# Editing an antibody against an SsgA family regulator

The target is an SsgA family sporulation/cell division regulator from Streptomyces.

Target sequence: MSSVSALIVVRLDATTGQVPLLARFSYDSGAPYEVQAAFFDGPSVLARWHFDRQMLAEGLHRPVGEGDVAFRPRQGSGAGELRVDLRGGCSGPHGQAVLFVEARALAAFLEQTYTVVRAGDEFLDLDKLLEEFLAR

Starting antibody Fv, with heavy and light chains each numbered sequentially: VH: QVQLQESGPGLVKPSQTLSLTCSFSGFSLSTRDVGVGWIRQPSGKGLEWLAHIYWDDDKWYNPSLKSRLTISKDTSKNQVSLKITSVTAADTAVYFCAHLEVSSGKFDYWGQGTLVTVSS VL: DIQMTQSTSSLSASVGDRVTITCRASQSINKYLNWYQQKPGKAVKLLIYYTSKLESGVPSRFSGSGSGTDYTLTISSLQQEDFATYFCQQVYNGIYTFGQGTKLEIK

Folding the sequences together gives this model.
Amino acid sequence: MSSVSALIVVRLDATTGQVPLLARFSYDSGAPYEVQAAFFDGPSVLARWHFDRQMLAEGLHRPVGEGDVAFRPRQGSGAGELRVDLRGGCSGPHGQAVLFVEARALAAFLEQTYTVVRAGDEFLDLDKLLEEFLAR
Amino acid sequence: QVQLQESGPGLVKPSQTLSLTCSFSGFSLSTRDVGVGWIRQPSGKGLEWLAHIYWDDDKWYNPSLKSRLTISKDTSKNQVSLKITSVTAADTAVYFCAHLEVSSGKFDYWGQGTLVTVSS
Amino acid sequence: DIQMTQSTSSLSASVGDRVTITCRASQSINKYLNWYQQKPGKAVKLLIYYTSKLESGVPSRFSGSGSGTDYTLTISSLQQEDFATYFCQQVYNGIYTFGQGTKLEIK
Repeated sequence: MSSVSALIVVRLDATTGQVPLLARFSYDSGAPYEVQAAFFDGPSVLARWHFDRQMLAEGLHRPVGEGDVAFRPRQGSGAGELRVDLRGGCSGPHGQAVLFVEARALAAFLEQTYTVVRAGDEFLDLDKLLEEFLAR
Repeated sequence: QVQLQESGPGLVKPSQTLSLTCSFSGFSLSTRDVGVGWIRQPSGKGLEWLAHIYWDDDKWYNPSLKSRLTISKDTSKNQVSLKITSVTAADTAVYFCAHLEVSSGKFDYWGQGTLVTVSS
Repeated sequence: DIQMTQSTSSLSASVGDRVTITCRASQSINKYLNWYQQKPGKAVKLLIYYTSKLESGVPSRFSGSGSGTDYTLTISSLQQEDFATYFCQQVYNGIYTFGQGTKLEIK
């Protein structure tokens, strides 16, 4: 079992302006379809989210997702940003949050995840589990 | 029925700012997945995408021109504007605006275009 | 930036001919490619989006194909009204780049 992680500064689009947060993005070959993101305010964890790895990767280039989680590229001053729209949980004042993640940092993290489990090879791990189940 | 119409100054002197307005009907920029884009065509040449703006005010600019371009919208008036600063003869073209479906990237309805000539 | 090249600037053909127009991207665009038709004095018309999907009202003699970096527009039996300039456009990301155009002329 292999894992990768990266610390990325993200910007939360709050009513008072954009607030920098530290985020830990994590990927584990035991859960090959998802990326976990933990958002921090100092030593405290503010929130944890699970994202679909393929949707994150697609969102760097084009709009994807609907409902509770959506991704799309945003043209920034530098290498660009990923816009993440989060809706749900009803915990916020408006029930919505917008985050901006630097595209290069996220792309580098995703590239690392694809060295652990290549795109399309997620099914190979599922097939192994099914074969072991059927052999019983 | 979707319709778009461009309006502009016709003639602009070098170094000035070119201002264009796209007035449209049959759709609204308050609607999700809707955008409006600007494309130009110099005489006898190809199409060049300039910029587009989404329903939620996200904006994209052609990187080779980004320092000179400003796109904005007025949703209540069904208008999108484009400004191009420091114009030269190279900015002489027919300017089109077009309806954008954001999720697919298609420009499915176009205006007829308006000619802008940059001349001293 | 993704650049789009239509290597042929003009083609001559006769009514009834099968015509193929090509378009190449500087990197893979994963089928996010549209085709447009422009006739003198007329508004630009979308023909095909996402490589091969026909826009409503476009005659079935138009078809598109391709993947990766190489894409084609095909007109199976050329009609008089098809003489026009054809542009490809990549829409892989938010920077939308057109090819230079291919003018289809009467032979």

All structures and binding outcomes here are predictions from modelled interfaces, not measurements.

## The light chain at target His61 and Arg62

With light Tyr32Phe and Tyr92Ser, the binder is predicted to grip the target far worse than the starting design. Originally, light Tyr32 lies against target Arg62 and hydrogen bonds to it, while light Tyr92 rests on target His61. Phenylalanine removes the hydroxyl from the first, and serine removes the ring from the second. Either loss could matter, but the variant cannot be placed reliably on the target, so its contacts are unknown.

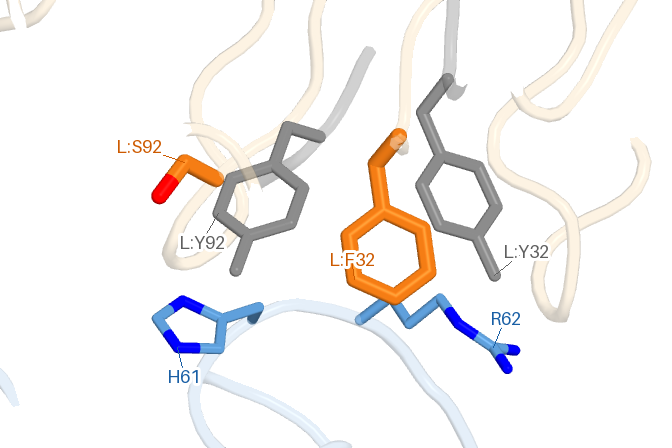
Light Tyr32Phe and Tyr92Ser beside target His61 and Arg62, with old side chains gray, new ones orange and target residues blue. Here and below, any dashes link polar atoms that lie close in one sampled model; some don't hold up in repeat predictions, and the text doesn't count them.

## CDR-H2 along target Arg72 to Gln75

If the binder takes on heavy Trp60Ser and Tyr61Met, its predicted engagement is severely impaired. In the starting design, heavy Trp60 spreads across target Pro73, Arg74 and Gln75, and the backbone of heavy Tyr61 hydrogen bonds to that glutamine. No dependable binding arrangement emerges for the variant. Losing the broad indole ring without compensation is a plausible cause, though methionine may share the blame.

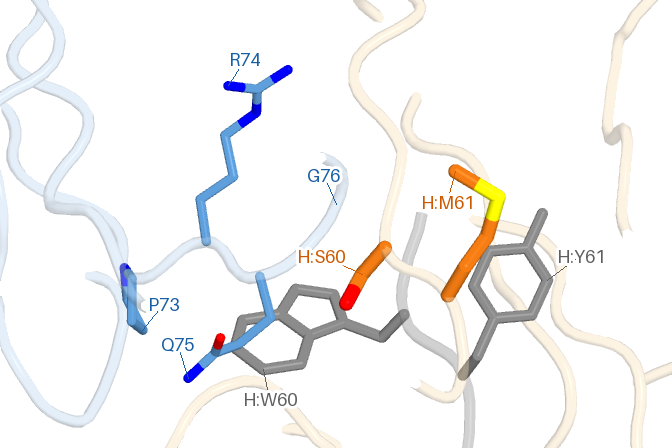
Heavy Trp60Ser and Tyr61Met beside target Pro73, Arg74, Gln75 and Gly76.

Under heavy Tyr54Trp, the computed interaction is strongly disfavoured. Heavy Tyr54 sits against target Arg72, a familiar pairing of aromatic ring and arginine. Tryptophan is aromatic too, so its greater bulk or different shape may be the trouble, but the variant's placement is too uncertain to tell.

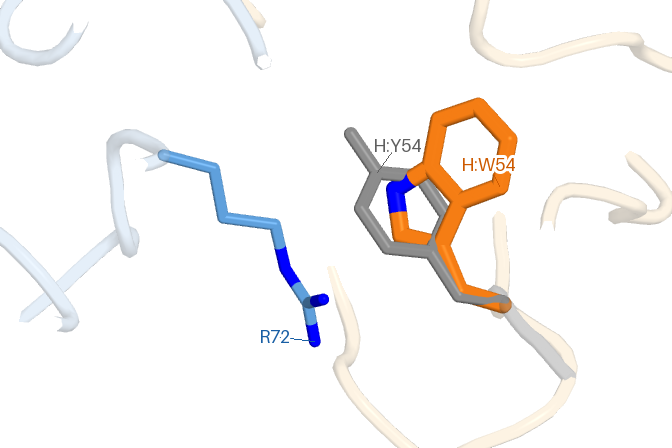
Heavy Tyr54Trp, laid onto the starting design's pose, beside target Arg72.

With heavy Trp60Val and Tyr61His, the modelled binder appears to hold the target far less tightly. Valine keeps position 60 hydrophobic but offers much less surface to target Pro73, Arg74 and Gln75. Again there is no trustworthy pose, and the edits cannot be separated. The starting design remains the running best.

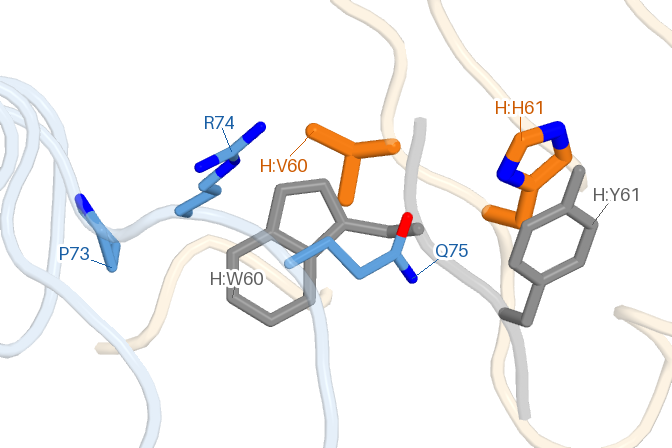
Heavy Trp60Val and Tyr61His beside target Pro73, Arg74 and Gln75.

## CDR-H3 near target Arg62

With heavy Ser103Phe, the binder is predicted to grip better. The serine only grazes target Arg62, whereas phenylalanine settles onto target Pro63, Val64, Gly65 and Ala70. These small or nonpolar residues offer a surface that a ring can cover, which probably explains the gain.

Other contacts shift too. Heavy Arg32 meets target Arg87, heavy Asp33 forms a salt bridge to it, and heavy Trp55 leans on target Arg72, while heavy Lys66 loses its hydrogen bond to the backbone of target Gly76. The edit is carried forward in the running best.

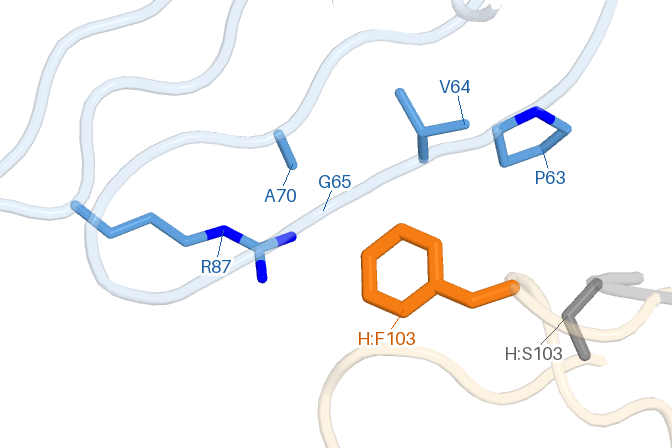
Heavy Ser103Phe with target Pro63, Val64, Gly65, Ala70 and Arg87.

## Heavy position 61 and the light chain loops

If the binder takes on heavy Tyr61Trp and light Asn30His, its engagement is expected to be impaired. Heavy position 61 loses its backbone hydrogen bond to target Gln75 and now only brushes it. Neighbouring Trp60 comes away from target Arg74, although heavy Phe103 gains a backbone hydrogen bond to target Arg62. Light position 30 has no lasting contact before or after, so suspicion falls on the heavy edit, without proof. Neither is kept.

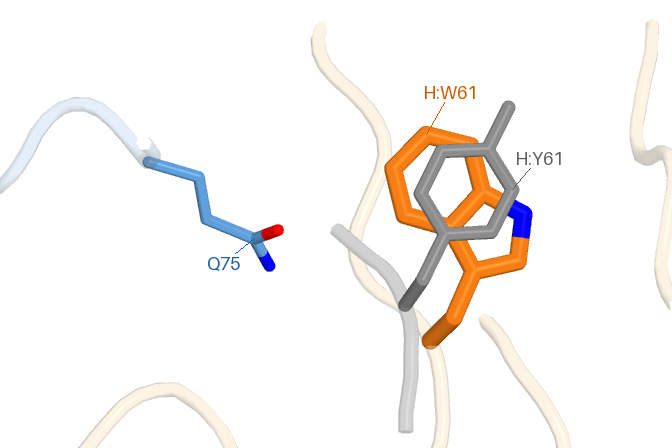
Heavy Tyr61Trp beside target Gln75.

Under light Asn93Ser and Gly94Asp, the predicted interaction is essentially unaffected. Light position 93 still just skims target His61 and Arg62. Light Asp94 keeps glycine's backbone-to-backbone hydrogen bond with target His61 and adds contact with target Pro63.

Elsewhere, the backbones of heavy Phe103 and light Val91 bond to target Arg62, light Tyr32 meets target Glu58, and heavy Asp56 no longer sits near the like-charged target Asp85. Losses may offset these gains: heavy Trp55 leaves target Arg72, and heavy Tyr61 loses its bond to target Gln75. The running best stands.

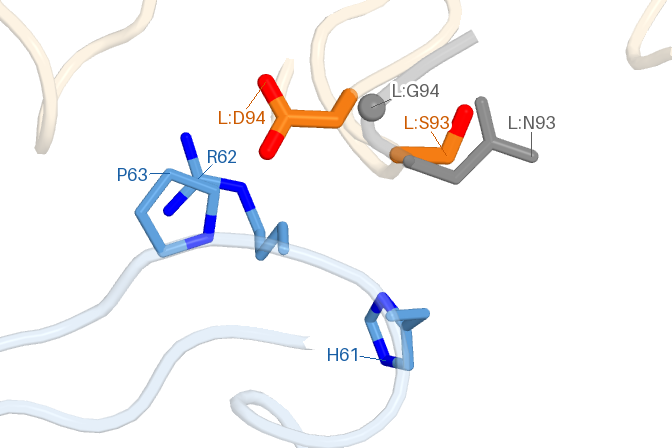
Light Asn93Ser and Gly94Asp beside target His61, Arg62 and Pro63.

With light Asn93Ser and Gly94Ser, the modelled binder appears to bind more tightly. Light Ser93 makes only glancing contact with target His61, and light Ser94 retains the backbone bond to it. The previous variant's gains at target Arg62 and Glu58 recur, as does the relief near target Asp85, but now heavy Trp55 and Tyr61 keep their contacts.

The two variants differ only at light position 94, so serine suits it better than aspartate, perhaps because it leaves the heavy chain's contacts intact. Both serines join the running best.

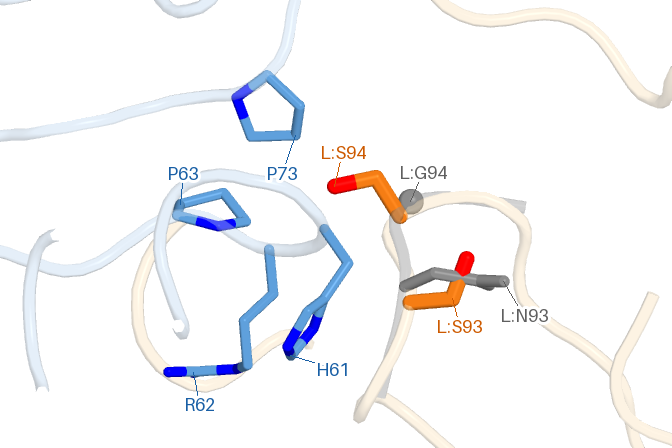
Light Asn93Ser and Gly94Ser with target His61, Arg62, Pro63 and Pro73.

## The heavy chain and the target's arginines

With heavy Asp58Glu and Trp60Thr, the predicted grip is better. Heavy Asp58 forms a salt bridge with target Arg72. Glutamate, one methylene longer, instead lies against target Arg74 and Arg83 and forms salt bridges with both. Heavy Thr60 keeps only the target Gln75 part of tryptophan's footprint, and light Tyr32 loses its hydrogen bond and packing with target Glu58.

Earlier variants that shrank heavy Trp60 fared badly, but they also altered Tyr61 and lacked the intervening improvements. Here glutamate may compensate by taking over target Arg74. Neither edit is tested alone, and both are carried forward.

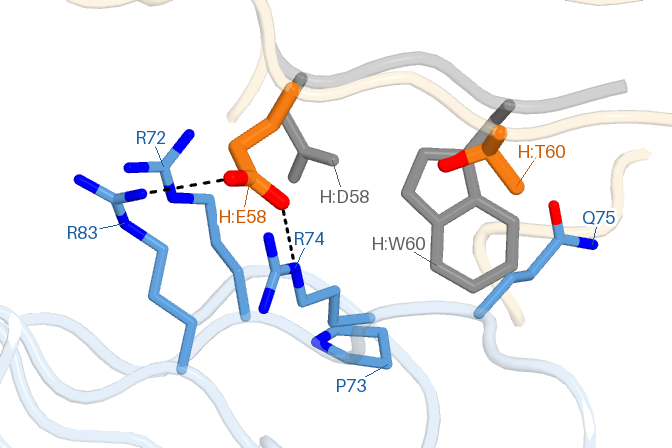
Heavy Asp58Glu and Trp60Thr with target Arg72, Pro73, Arg74, Gln75 and Arg83.

If the binder takes on heavy Arg32Tyr and Tyr61Phe, its computed engagement is roughly preserved. Heavy Arg32 puts a positive charge near target Arg87, whereas tyrosine rests against that arginine and hydrogen bonds to it. Heavy Phe61 keeps the backbone bond to target Gln75, which needs no hydroxyl, and light Tyr32 regains its bond to target Glu58. These seemingly better contacts do not explain the flat result. The edits are not kept.

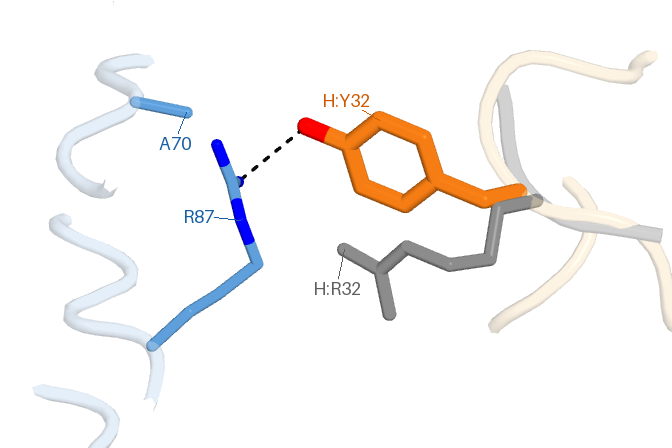
Heavy Arg32Tyr with target Ala70 and Arg87.

Under heavy Glu58Asp and Tyr61Trp, the interaction is predicted to be disfavoured. The shorter acid gives up target Arg74 and Arg83 and returns to Arg72. Heavy Trp61 retains the backbone bond to target Gln75, but heavy Thr60 slips off that residue, while heavy Asp33 gains a salt bridge to target Arg87. The result fits the idea that glutamate's reach matters, although Tyr61Trp also appears in an earlier losing variant and may contribute.

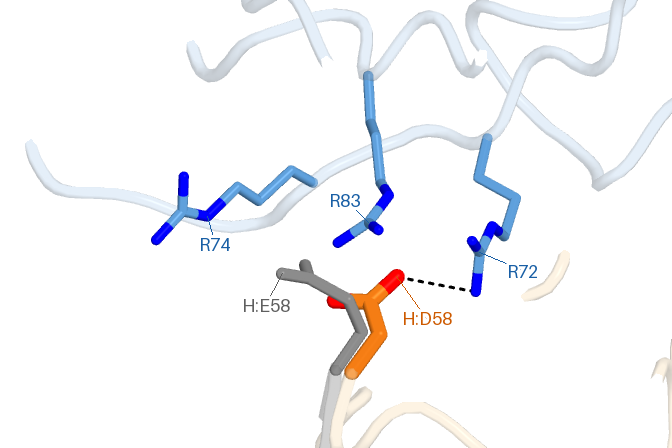
Heavy Glu58Asp beside target Arg72, Arg74 and Arg83.

With heavy Tyr54Trp, now made on the current running best, the modelled binder appears to bind less tightly. Tryptophan keeps tyrosine's contact with target Arg72 and also reaches target Pro63, so lost contacts are not the explanation. Since it loses on both backgrounds, the site probably prefers tyrosine's size or hydroxyl.

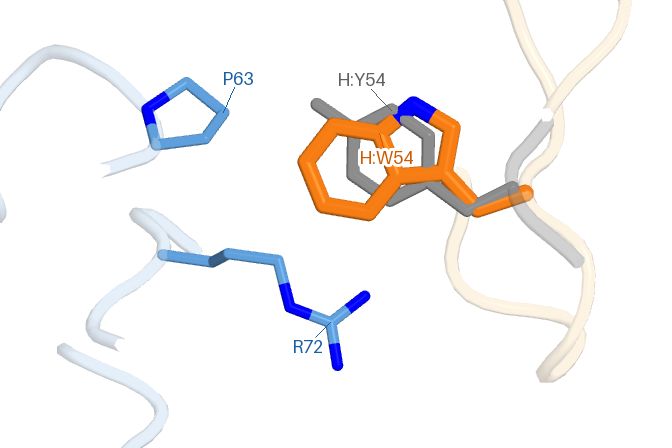
Heavy Tyr54Trp beside target Pro63 and Arg72.

With heavy Trp55Leu, the binder is predicted to grip far worse. Tryptophan lies against target Arg72, while leucine finds no stable contact. New hydrogen bonds from heavy Arg32 to the backbone of target Gly67, and from light Tyr32 to target Glu58, do not rescue it. An aromatic face can attract arginine's positive charge in a way leucine cannot, which may be why hydrophobicity alone falls short.

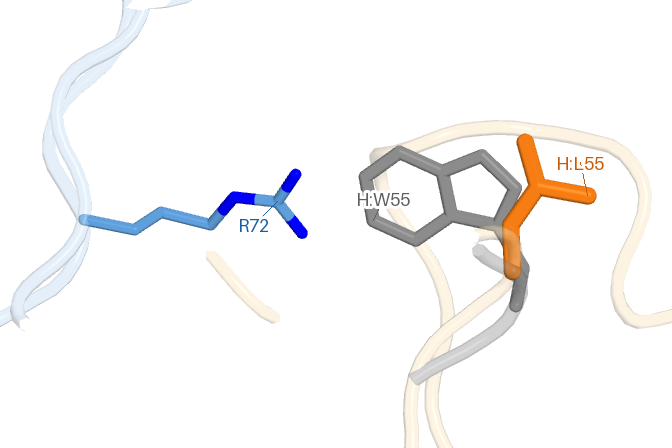
Heavy Trp55Leu beside target Arg72.

## CDR-L3 at target His61

If the binder takes on light Ser94Tyr, its engagement is expected to stay about the same. The backbone bond with target His61 persists, and the ring adds contact with target Pro73 and Gln75. There seems to be room for a large side chain here, but no clear reward for it. Serine stays.

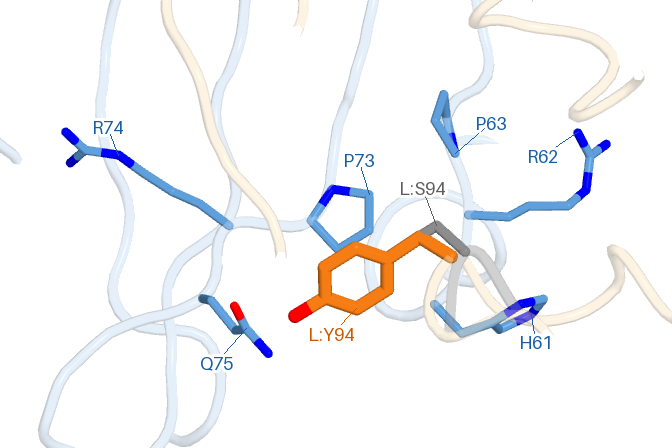
Light Ser94Tyr with target His61, Arg62, Pro63, Pro73, Arg74 and Gln75.

## The whole interface

The overall best design carries heavy Asp58Glu, Trp60Thr and Ser103Phe with light Asn93Ser and Gly94Ser. It is predicted to bind far better than the start.

Final sequence: VH: QVQLQESGPGLVKPSQTLSLTCSFSGFSLSTRDVGVGWIRQPSGKGLEWLAHIYWDDEKTYNPSLKSRLTISKDTSKNQVSLKITSVTAADTAVYFCAHLEVFSGKFDYWGQGTLVTVSS VL: DIQMTQSTSSLSASVGDRVTITCRASQSINKYLNWYQQKPGKAVKLLIYYTSKLESGVPSRFSGSGSGTDYTLTISSLQQEDFATYFCQQVYSSIYTFGQGTKLEIK

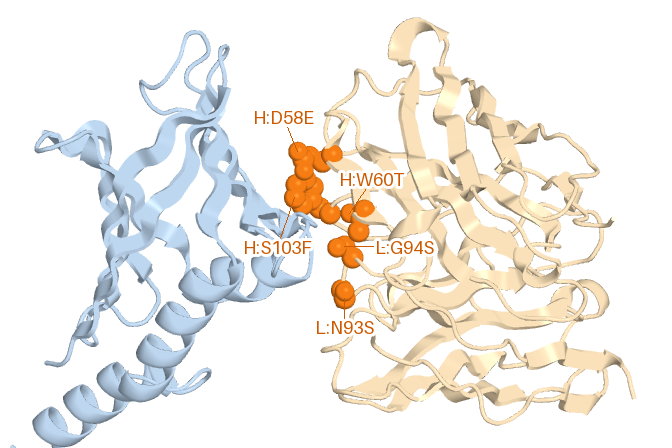
The final complex, with the target pale blue, the binder pale orange and side chains that differ from the start as orange spheres.

The predictions favour meeting this target's arginines with both acids and aromatic rings. Heavy Tyr54 and Trp55 lie against target Arg72, heavy Asp56 pairs with target Arg72 and Arg83, and heavy Glu58, accompanied by the smaller Thr60, reaches target Arg74 and Arg83. They also favour a nonpolar ring at heavy 103 to cover target Pro63, Val64 and Ala70.

On the light chain, the favoured arrangement keeps Tyr32 on target Arg62 and Tyr92 on target His61, with serines at 93 and 94. Light 94 bonds through its backbone and accepts tyrosine too, though aspartate does less well.

The predictions argue against tryptophan at heavy 54, leucine at heavy 55, and trimming light Tyr32 and Tyr92 together. Paired edits also suggest caution with tryptophan at heavy 61, or with shrinking heavy 60 while replacing Tyr61. Extra contact alone does not reliably improve predicted binding: the side chain has to suit the surface it meets.